Interface mutations in an antibody Fv modelled against a Dinghuibacter sigma-70-like protein

The target, a sigma-70-like protein from Dinghuibacter or possibly one domain of it, had the sequence: MKERNTHLLDVADVPEDTLISLMKAGETKAYRYFFWEYADYVNTLAHSLLSNPEDAQVVMQQIMRDVWTKRKTSWLKAPLKPFLYREVYRQCQPFLEGKRRASLLGRLFRP

The starting antibody Fv comprised these heavy and light variable domains: VH: EVQLQQSGPELVKPGASVKMSCKASGYTFTSSAMHWVKQKPGQGLEWIGYIYIKYDDIKYNEKFKGKATLTSDKSSSTAYMELSSLTSEDSAVYYCARGKAMAYWGQGTLVTVSA VL: DIVMTQSPATLSVTPGDRVSLSCRASQSISLFLHWYRQKSHESPRLLIKYASSLQSGIPSRFSGSGSGSDFTLSINSVEPEDVGVYYCQNDSEDPETFGSGTKLEIK

Backbone model:
Amino acid sequence: MKERNTHLLDVADVPEDTLISLMKAGETKAYRYFFWEYADYVNTLAHSLLSNPEDAQVVMQQIMRDVWTKRKTSWLKAPLKPFLYREVYRQCQPFLEGKRRASLLGRLFRP
Amino acid sequence: EVQLQQSGPELVKPGASVKMSCKASGYTFTSSAMHWVKQKPGQGLEWIGYIYIKYDDIKYNEKFKGKATLTSDKSSSTAYMELSSLTSEDSAVYYCARGKAMAYWGQGTLVTVSA
Amino acid sequence: DIVMTQSPATLSVTPGDRVSLSCRASQSISLFLHWYRQKSHESPRLLIKYASSLQSGIPSRFSGSGSGSDFTLSINSVEPEDVGVYYCQNDSEDPETFGSGTKLEIK
Repeated sequence: MKERNTHLLDVADVPEDTLISLMKAGETKAYRYFFWEYADYVNTLAHSLLSNPEDAQVVMQQIMRDVWTKRKTSWLKAPLKPFLYREVYRQCQPFLEGKRRASLLGRLFRP
Repeated sequence: EVQLQQSGPELVKPGASVKMSCKASGYTFTSSAMHWVKQKPGQGLEWIGYIYIKYDDIKYNEKFKGKATLTSDKSSSTAYMELSSLTSEDSAVYYCARGKAMAYWGQGTLVTVSA
Repeated sequence: DIVMTQSPATLSVTPGDRVSLSCRASQSISLFLHWYRQKSHESPRLLIKYASSLQSGIPSRFSGSGSGSDFTLSINSVEPEDVGVYYCQNDSEDPETFGSGTKLEIK
């Protein structure tokens, strides 16, 4: 019983496969629905990794833009939350690497 | 359990306004759209508009602009619709419905406009 | 506005019949089509969303098909509780619009 996902059929208003198909067909209303469902999820994840709300917004906006621009490619795929989690992690890396690099340089070159 | 409880019936005079409510429970009120739908007695369904609560993103059927005003109160999980300048053509049952595909409906509010 | 044309206006059937209800949009609405049933003195109830997705709690005898401008709601074996008016709804463009309905009756 605890391994079954019987409630997932009622969790999302728009089925994920339908949402993806509609975006691939160029339906901007589907992109609005995607934003309503996932923008906060993406932003919250990015903020938890970066601890900087401005950087988190940059990452979220870039991911939302990528979803639309790459909608017709195999990159966009269900299940959407794991896909978006991976994308958040990947797109946060330059910010984390920059912060680590700056911190390392600050330590090495301090008087 | 998702539930939408609408306010009781209204008997009003032409020219008046009425504000009806739709109280939501059993889901996150702010993360969903609330639609409003009109049904005249013995007739079909007519979409009035929606409000997406989180962003106050409101869309109206052009036919109802100036007639209907959609608002919400996040603290009480209640959506409202106000109808102004009432005429006999506004006599109908008014439903609130939640979701992009309107999966959950209130019981309806009967508005009767009578001189 | 997108006009949703439903046929037939009334359908009289015997329990156990397989029936199909038609809905046609005046222009393509892709998969933005939903089906509702309204029983006498009740609120509408969502049956099928996005053309073919069965809503939770709806019996499997209901199914939907179509895309673009031609859509069908099918009932595999009609039961007496299926009496009511069936509406299709466009969700593709504002304003969202409903068909005029198909009344399903038992002979």

The site spanned loops and helices of the target. Its helical Phe35, Trp36 and Asp40 faced CDR-H2, while CDR-H3 reached Asp13, Tyr33, Trp36 and Glu37. The light chain covered target Val14, Thr18, Leu22, Glu27 and Lys29. Residues are numbered sequentially along each chain rather than by an antibody scheme.

All structures and outcomes were computed, and none was tested experimentally. Each variant was built on and compared with the reference, the best design up to that point, which was initially the starting Fv.

1. Heavy p.Tyr55Val was predicted to reduce the affinity of the complex. In CDR-H2, Tyr55 had rested against target Phe35 and Trp36, but the variant could not be placed reliably on the target. A short, branched valine probably lacked the reach and flat surface to cover these aromatic rings. The tyrosine was kept.

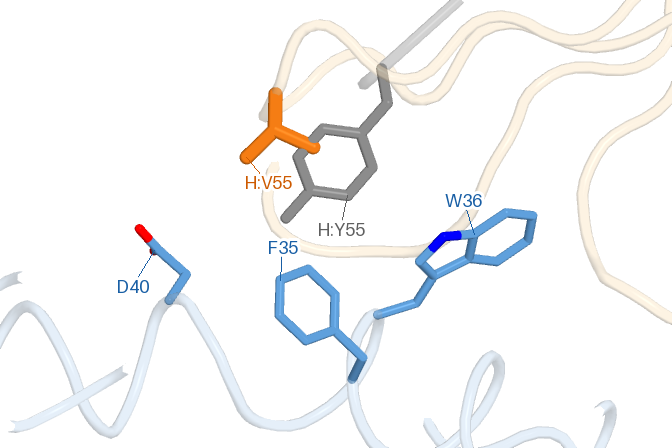
Heavy p.Tyr55Val is shown beside target Phe35, Trp36 and Asp40, with the old side chain gray, the new one orange and target residues blue, as in all close-ups. These views use one predicted model apiece and draw its polar contacts as dashes; the text goes by what most predictions agree on, which may be fewer bonds.

2. The heavy p.Tyr52Ser variant was modelled as engaging the target less strongly than the reference did, and was set aside. Tyr52, also in CDR-H2, had lain against target Trp36. No dependable binding geometry emerged with serine, which offers a hydroxyl group but presumably too little surface to cover a tryptophan.

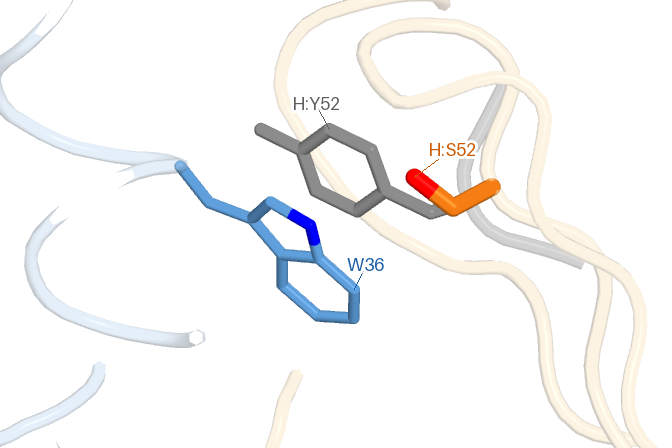
Heavy p.Tyr52Ser is shown near target Trp36, with the variant overlaid on the reference pose.

3. With light p.Phe32Pro, the predicted complex seemed more loosely bound. This CDR-L1 phenylalanine had contacted target Leu22, Glu27 and Lys29, the last two offering aliphatic stems as well as charges. The variant's position was uncertain. Proline both removed the aromatic ring and constrained the backbone, and either effect might have been responsible. The reference stood.

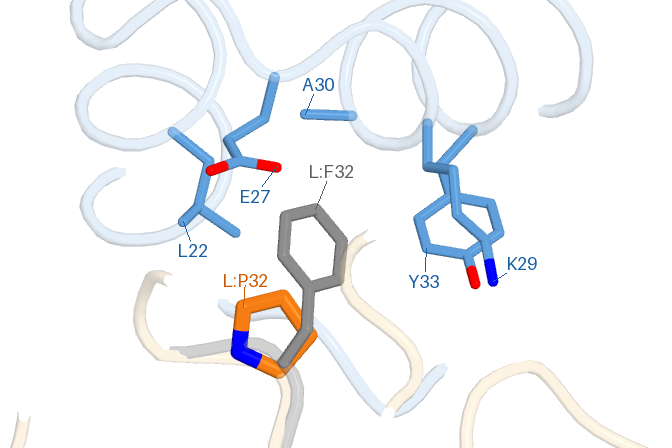
Light p.Phe32Pro is shown among target Leu22, Glu27, Lys29, Ala30 and Tyr33.

4. Heavy p.Tyr52Val + p.Tyr55Phe was computed to lower affinity and was discarded. The two CDR-H2 tyrosines had shared target Trp36, with Tyr55 also meeting Phe35, and no convincing complex formed after their replacement. Losing the ring at heavy 52 was a plausible cause, given the serine result, but the hydroxyl lost at heavy 55 could also have mattered.

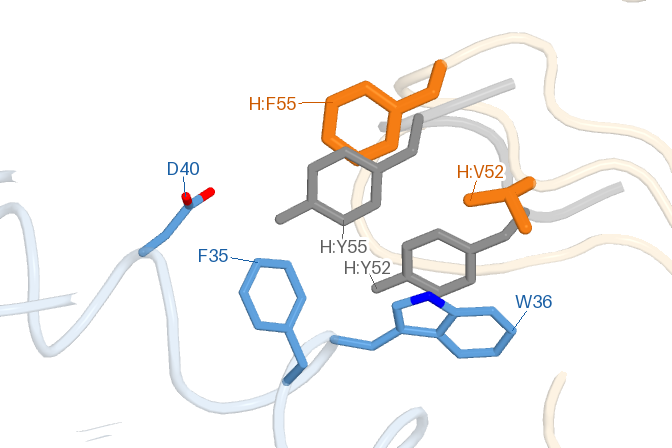
Heavy p.Tyr52Val + p.Tyr55Phe is superimposed on the reference pose, alongside target Phe35, Trp36 and Asp40.

5. The light p.Ser92Arg variant was predicted to engage the target more strongly, and became the reference. In CDR-L3, serine had only grazed target Lys29, whereas arginine lay along Glu27 and formed a salt bridge with it. Its length and positive charge apparently suited this acidic loop residue. Elsewhere, light Asp91 gained packing against target Tyr33, heavy Tyr55 lost its contact with Trp36, and heavy Lys59 no longer sat close to the like-charged Arg32.

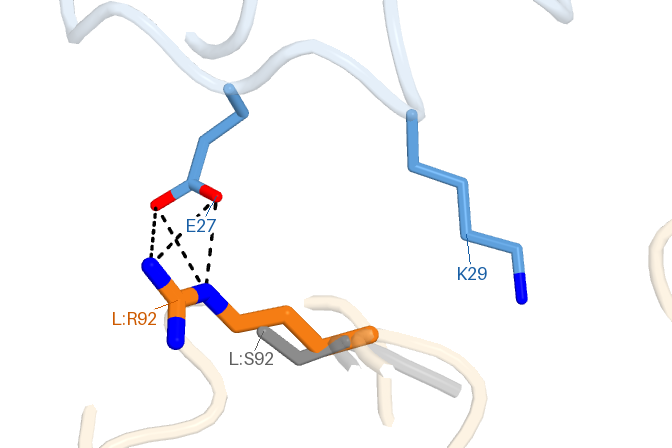
Light p.Ser92Arg is shown with target Glu27 and Lys29.

6. With light p.Lys49Arg, the modelled complex seemed about as tightly bound as before. At this framework position, both lysine and arginine donated a hydrogen bond to the backbone of target Asp13. Either long, basic side chain appeared adequate for the role, and the lysine was retained.

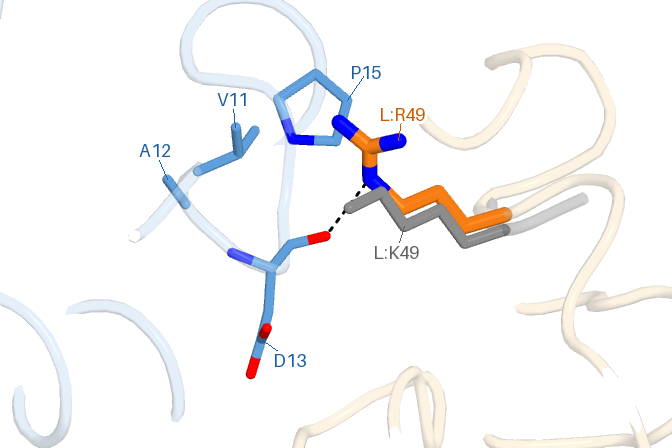
Light p.Lys49Arg is shown next to target Val11, Ala12, Asp13 and Pro15.

7. Heavy p.Asp57Ile + light p.Glu96Asp caused a large fall in predicted affinity and was dropped. Heavy Asp57, in CDR-H2, had only brushed target Trp36, while light Glu96, in CDR-L3, had formed a salt bridge with Lys29. The variant had no trustworthy pose. The shorter aspartate may have failed to reach the lysine, although an effect of the isoleucine could not be excluded.

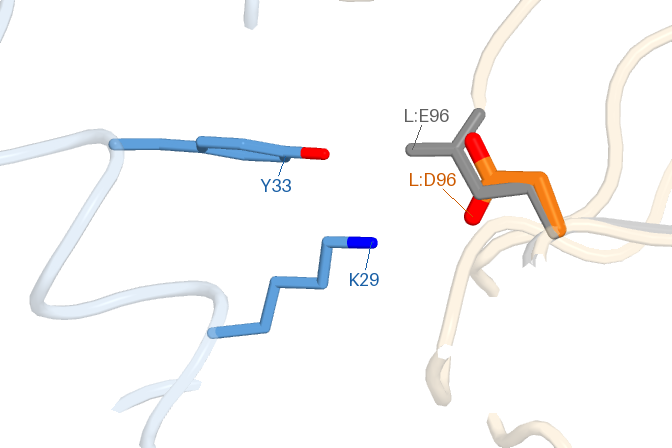
Light p.Glu96Asp is shown near target Lys29 and Tyr33, with the variant placed on the reference pose.

8. The heavy p.Tyr50Ala variant engaged the target about as strongly as the reference in the prediction, and was not adopted. This CDR-H2 tyrosine had hydrogen-bonded to target Arg32 and touched Trp36; alanine made no persistent contact. The binder shifted, bringing heavy Lys54 and Tyr55 onto Trp36, while heavy Ala33 left that residue, Tyr52 lost a hydrogen bond to its backbone, and Tyr55 left target Phe35. The gains may have offset the losses.

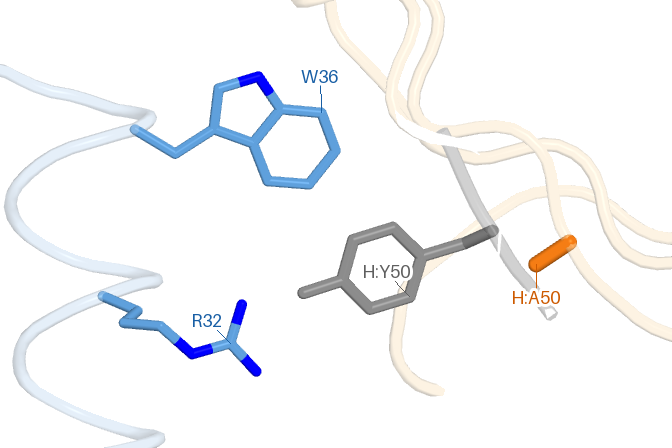
Heavy p.Tyr50Ala is shown with target Arg32 and Trp36.

9. With heavy p.Lys100His, the computed complex seemed more tightly bound, and this variant became the reference. The CDR-H3 histidine preserved the backbone hydrogen bond to target Asp13 and the packing against Asp13, Tyr33 and Trp36. It gave up lysine's contact with Val14 and salt bridges to Asp13 and Glu37, and light Tyr50 also parted from target Tyr33. These losses did not explain the improvement. Possibly a compact, largely neutral ring was easier to bury among aromatic residues than a charged amine.

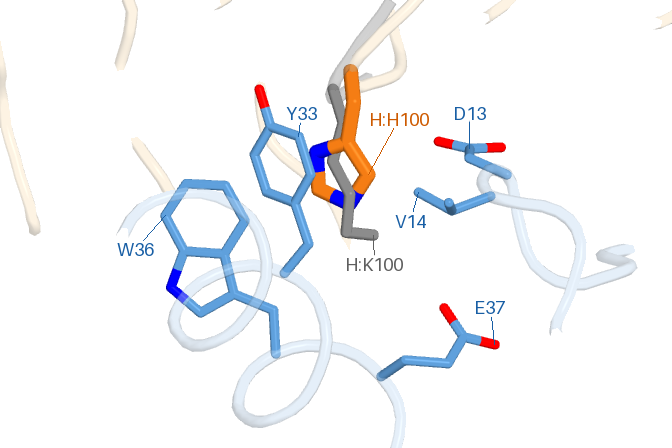
Heavy p.Lys100His is shown among target Asp13, Val14, Tyr33, Trp36 and Glu37.

10. Heavy p.Asp57Tyr + p.Ala103Asn enhanced predicted affinity, and both mutations were carried forward. Where aspartate had skimmed target Trp36, tyrosine packed against both Trp36 and Arg32, flat groups well suited to an aromatic partner. In CDR-H3, Ala103 had lacked stable contacts, and asparagine lightly touched the target from Asp10 to Asp13. Light Ser56 gained packing and a hydrogen bond with Asp10. Hydrogen bonds from heavy Tyr52 to the target Trp36 backbone and from light Asp91 to Tyr33 disappeared, as did the salt bridge from light Asp94 to Lys29. The two mutations' contributions could not be separated.

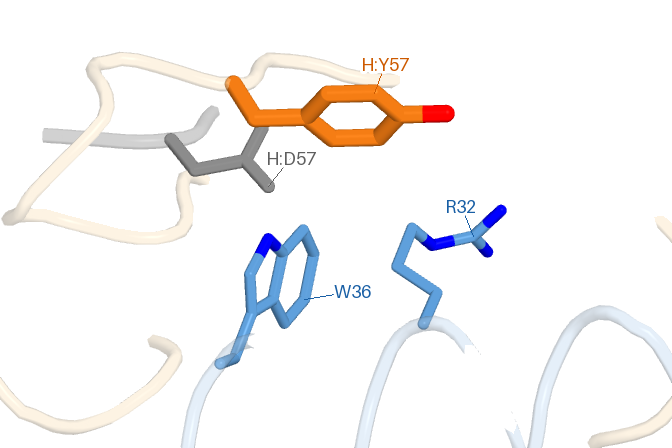
Heavy p.Asp57Tyr is shown beside target Arg32 and Trp36.

11. The heavy p.His100Tyr + light p.Arg92Ser variant was predicted to engage the target far less strongly, and was rejected. It removed the histidine nestled against target Asp13, Tyr33 and Trp36 together with the arginine paired with Glu27, and its placement could not be resolved. The reversion to serine undid an earlier gain, and the bulkier tyrosine may also have crowded the CDR-H3 contact.

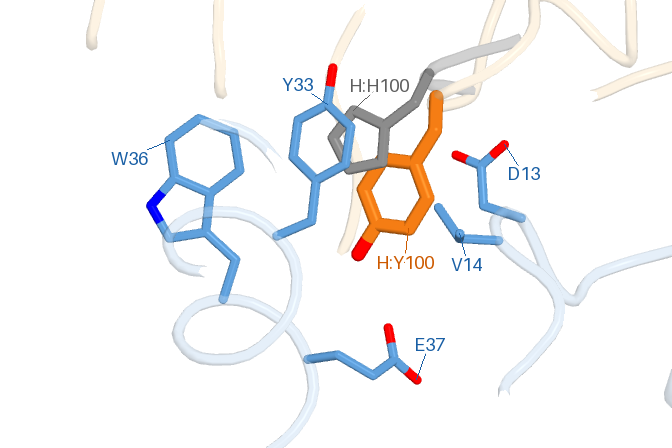
Heavy p.His100Tyr is overlaid on the reference pose among target Asp13, Val14, Tyr33, Trp36 and Glu37.

12. With heavy p.Tyr52Ser, now on the updated reference, the modelled complex seemed more loosely bound. This time a pose was obtained, in which serine failed to replace the tyrosine's contact with target Trp36. Light Asp91 regained its hydrogen bond to target Tyr33, but light Ser56 and Arg92 lost packing against Asp10 and Glu27, respectively. The added Tyr57 in the heavy chain apparently did not make Tyr52 redundant, and the reference stood.

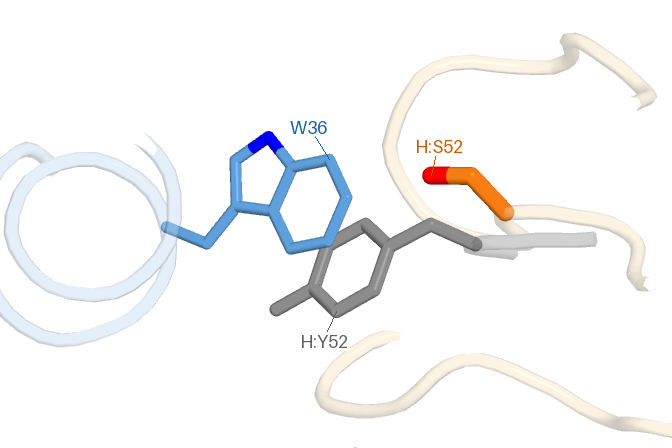
Heavy p.Tyr52Ser is shown near target Trp36.

13. Heavy p.Tyr55His + light p.Gln55Met sharply reduced computed affinity and was not retained. Heavy Tyr55 had packed against target Trp36, and light Gln55, in CDR-L2, had grazed Asp10; neither replacement held a contact. As the binder shifted, heavy Arg98, heavy His100 and light Ser56 lost interactions with target Val11, Asp13 and Asp10, respectively. New contacts from light Ser30 to Glu27 and light Lys49 to Asp13 evidently did not compensate. The smaller, more polar histidine may have covered Trp36 poorly, but its effect was not isolated.

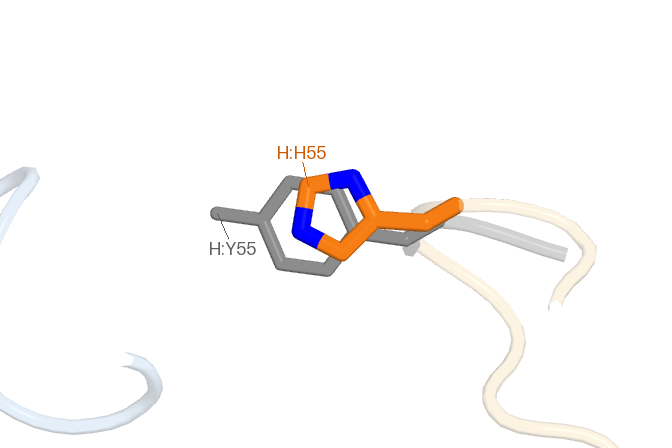
Heavy p.Tyr55His is shown with the old binder overlaid on the new pose, with no target residue near enough to draw.

14. The heavy p.Tyr50Met + light p.Asp91Asn variant was predicted to engage the target more strongly, and became the reference. Methionine relinquished the tyrosine's contact with target Trp36, a loss already tolerated with alanine. In CDR-L3, asparagine kept the backbone hydrogen bond to target Lys29 and exchanged the salt bridge for a hydrogen bond to Tyr33. Light Lys49 gained packing against target Asp13, while light Ser56 left Asp10. A neutral amide may have sufficed because light Glu96 still paired with the lysine, but neither mutation could be credited alone.

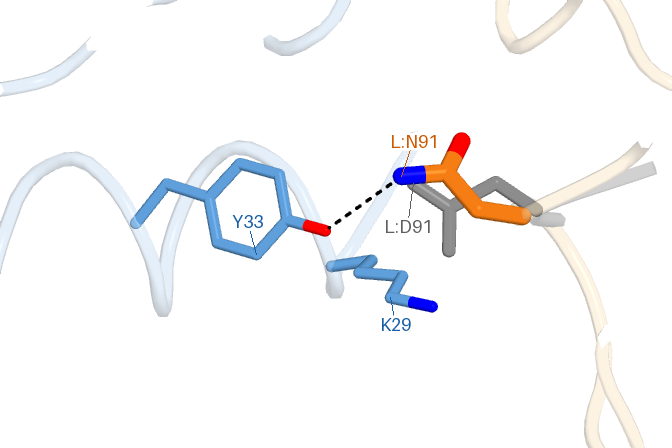
Light p.Asp91Asn is shown with target Lys29 and Tyr33.

15. With light p.Tyr50Arg, the predicted complex seemed much more loosely bound. This CDR-L2 tyrosine had covered target Val14, Pro15 and Thr18, a largely nonpolar patch, and the variant found no credible docking position. A flexible, charged arginine was probably a poor substitute for a ring on that surface. The tyrosine remained.

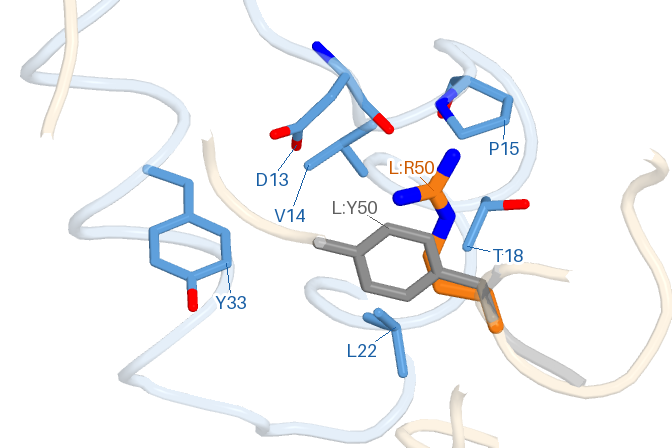
Light p.Tyr50Arg is superimposed on the reference pose near target Val14, Pro15, Thr18 and neighbouring residues.

16. Light p.Tyr50Gly was also computed to reduce affinity greatly and was discarded. Glycine left no side chain to meet target Val14, Pro15 and Thr18, and the binding geometry was again undetermined. Since both a large, charged residue and the smallest neutral one fared badly, loss of the tyrosine's packing was the simplest shared explanation.

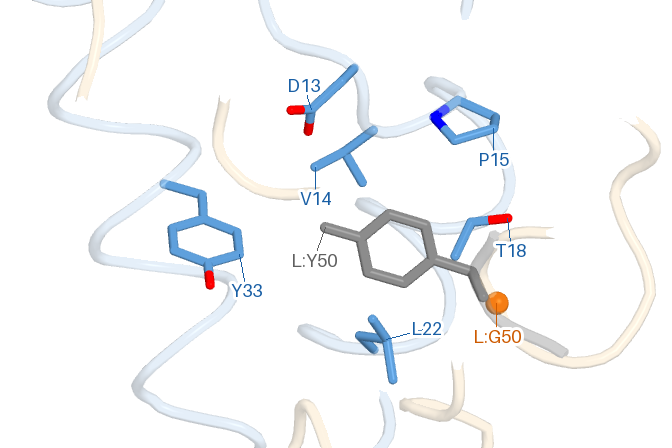
Light p.Tyr50Gly is placed on the reference pose near target Val14, Pro15, Thr18 and neighbouring residues.

The best design overall was variant 14, which carried heavy p.Tyr50Met + p.Asp57Tyr + p.Lys100His + p.Ala103Asn and light p.Asp91Asn + p.Ser92Arg. Its predicted binding was far better than that of the starting Fv, although confidence in the interface was only moderate. Its sequence was: VH: EVQLQQSGPELVKPGASVKMSCKASGYTFTSSAMHWVKQKPGQGLEWIGMIYIKYDYIKYNEKFKGKATLTSDKSSSTAYMELSSLTSEDSAVYYCARGHAMNYWGQGTLVTVSA VL: DIVMTQSPATLSVTPGDRVSLSCRASQSISLFLHWYRQKSHESPRLLIKYASSLQSGIPSRFSGSGSGSDFTLSINSVEPEDVGVYYCQNNREDPETFGSGTKLEIK

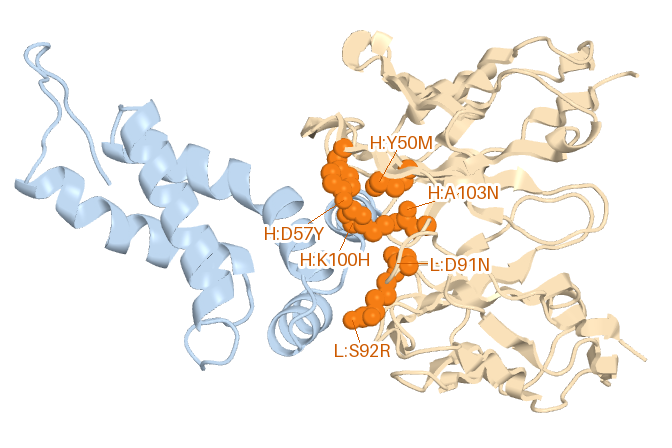
The whole final complex is shown with the target pale blue, the binder pale orange and side chains differing from the start as orange spheres.

Taken together, the predictions favoured aromatic cover for the target's nonpolar surfaces. Target Trp36 was best served by tyrosines at heavy 52 and 55 and a histidine at heavy 100, which also met Asp13 and Tyr33. A tyrosine at heavy 57 joined them, although its benefit was seen only alongside heavy Asn103. Light Tyr50 covered target Val14, Pro15 and Thr18, and light Phe32 covered Leu22 and its neighbours.

Among polar contacts, the predictions favoured arginine at light 92 opposite target Glu27, and accepted either lysine or arginine at light 49 for the Asp13 backbone. The best design also retained light Glu96 against target Lys29 and heavy Lys54 against Asp40, and used light Asn91 to hydrogen-bond to Lys29 and Tyr33. Not every salt bridge appeared necessary, and heavy 50 did not need a ring. The changes to avoid, on this computed evidence, were small or non-aromatic replacements at heavy 52, heavy 55, light 32 and light 50 and, less certainly, a bulkier ring at heavy 100 or a shorter acid at light 96.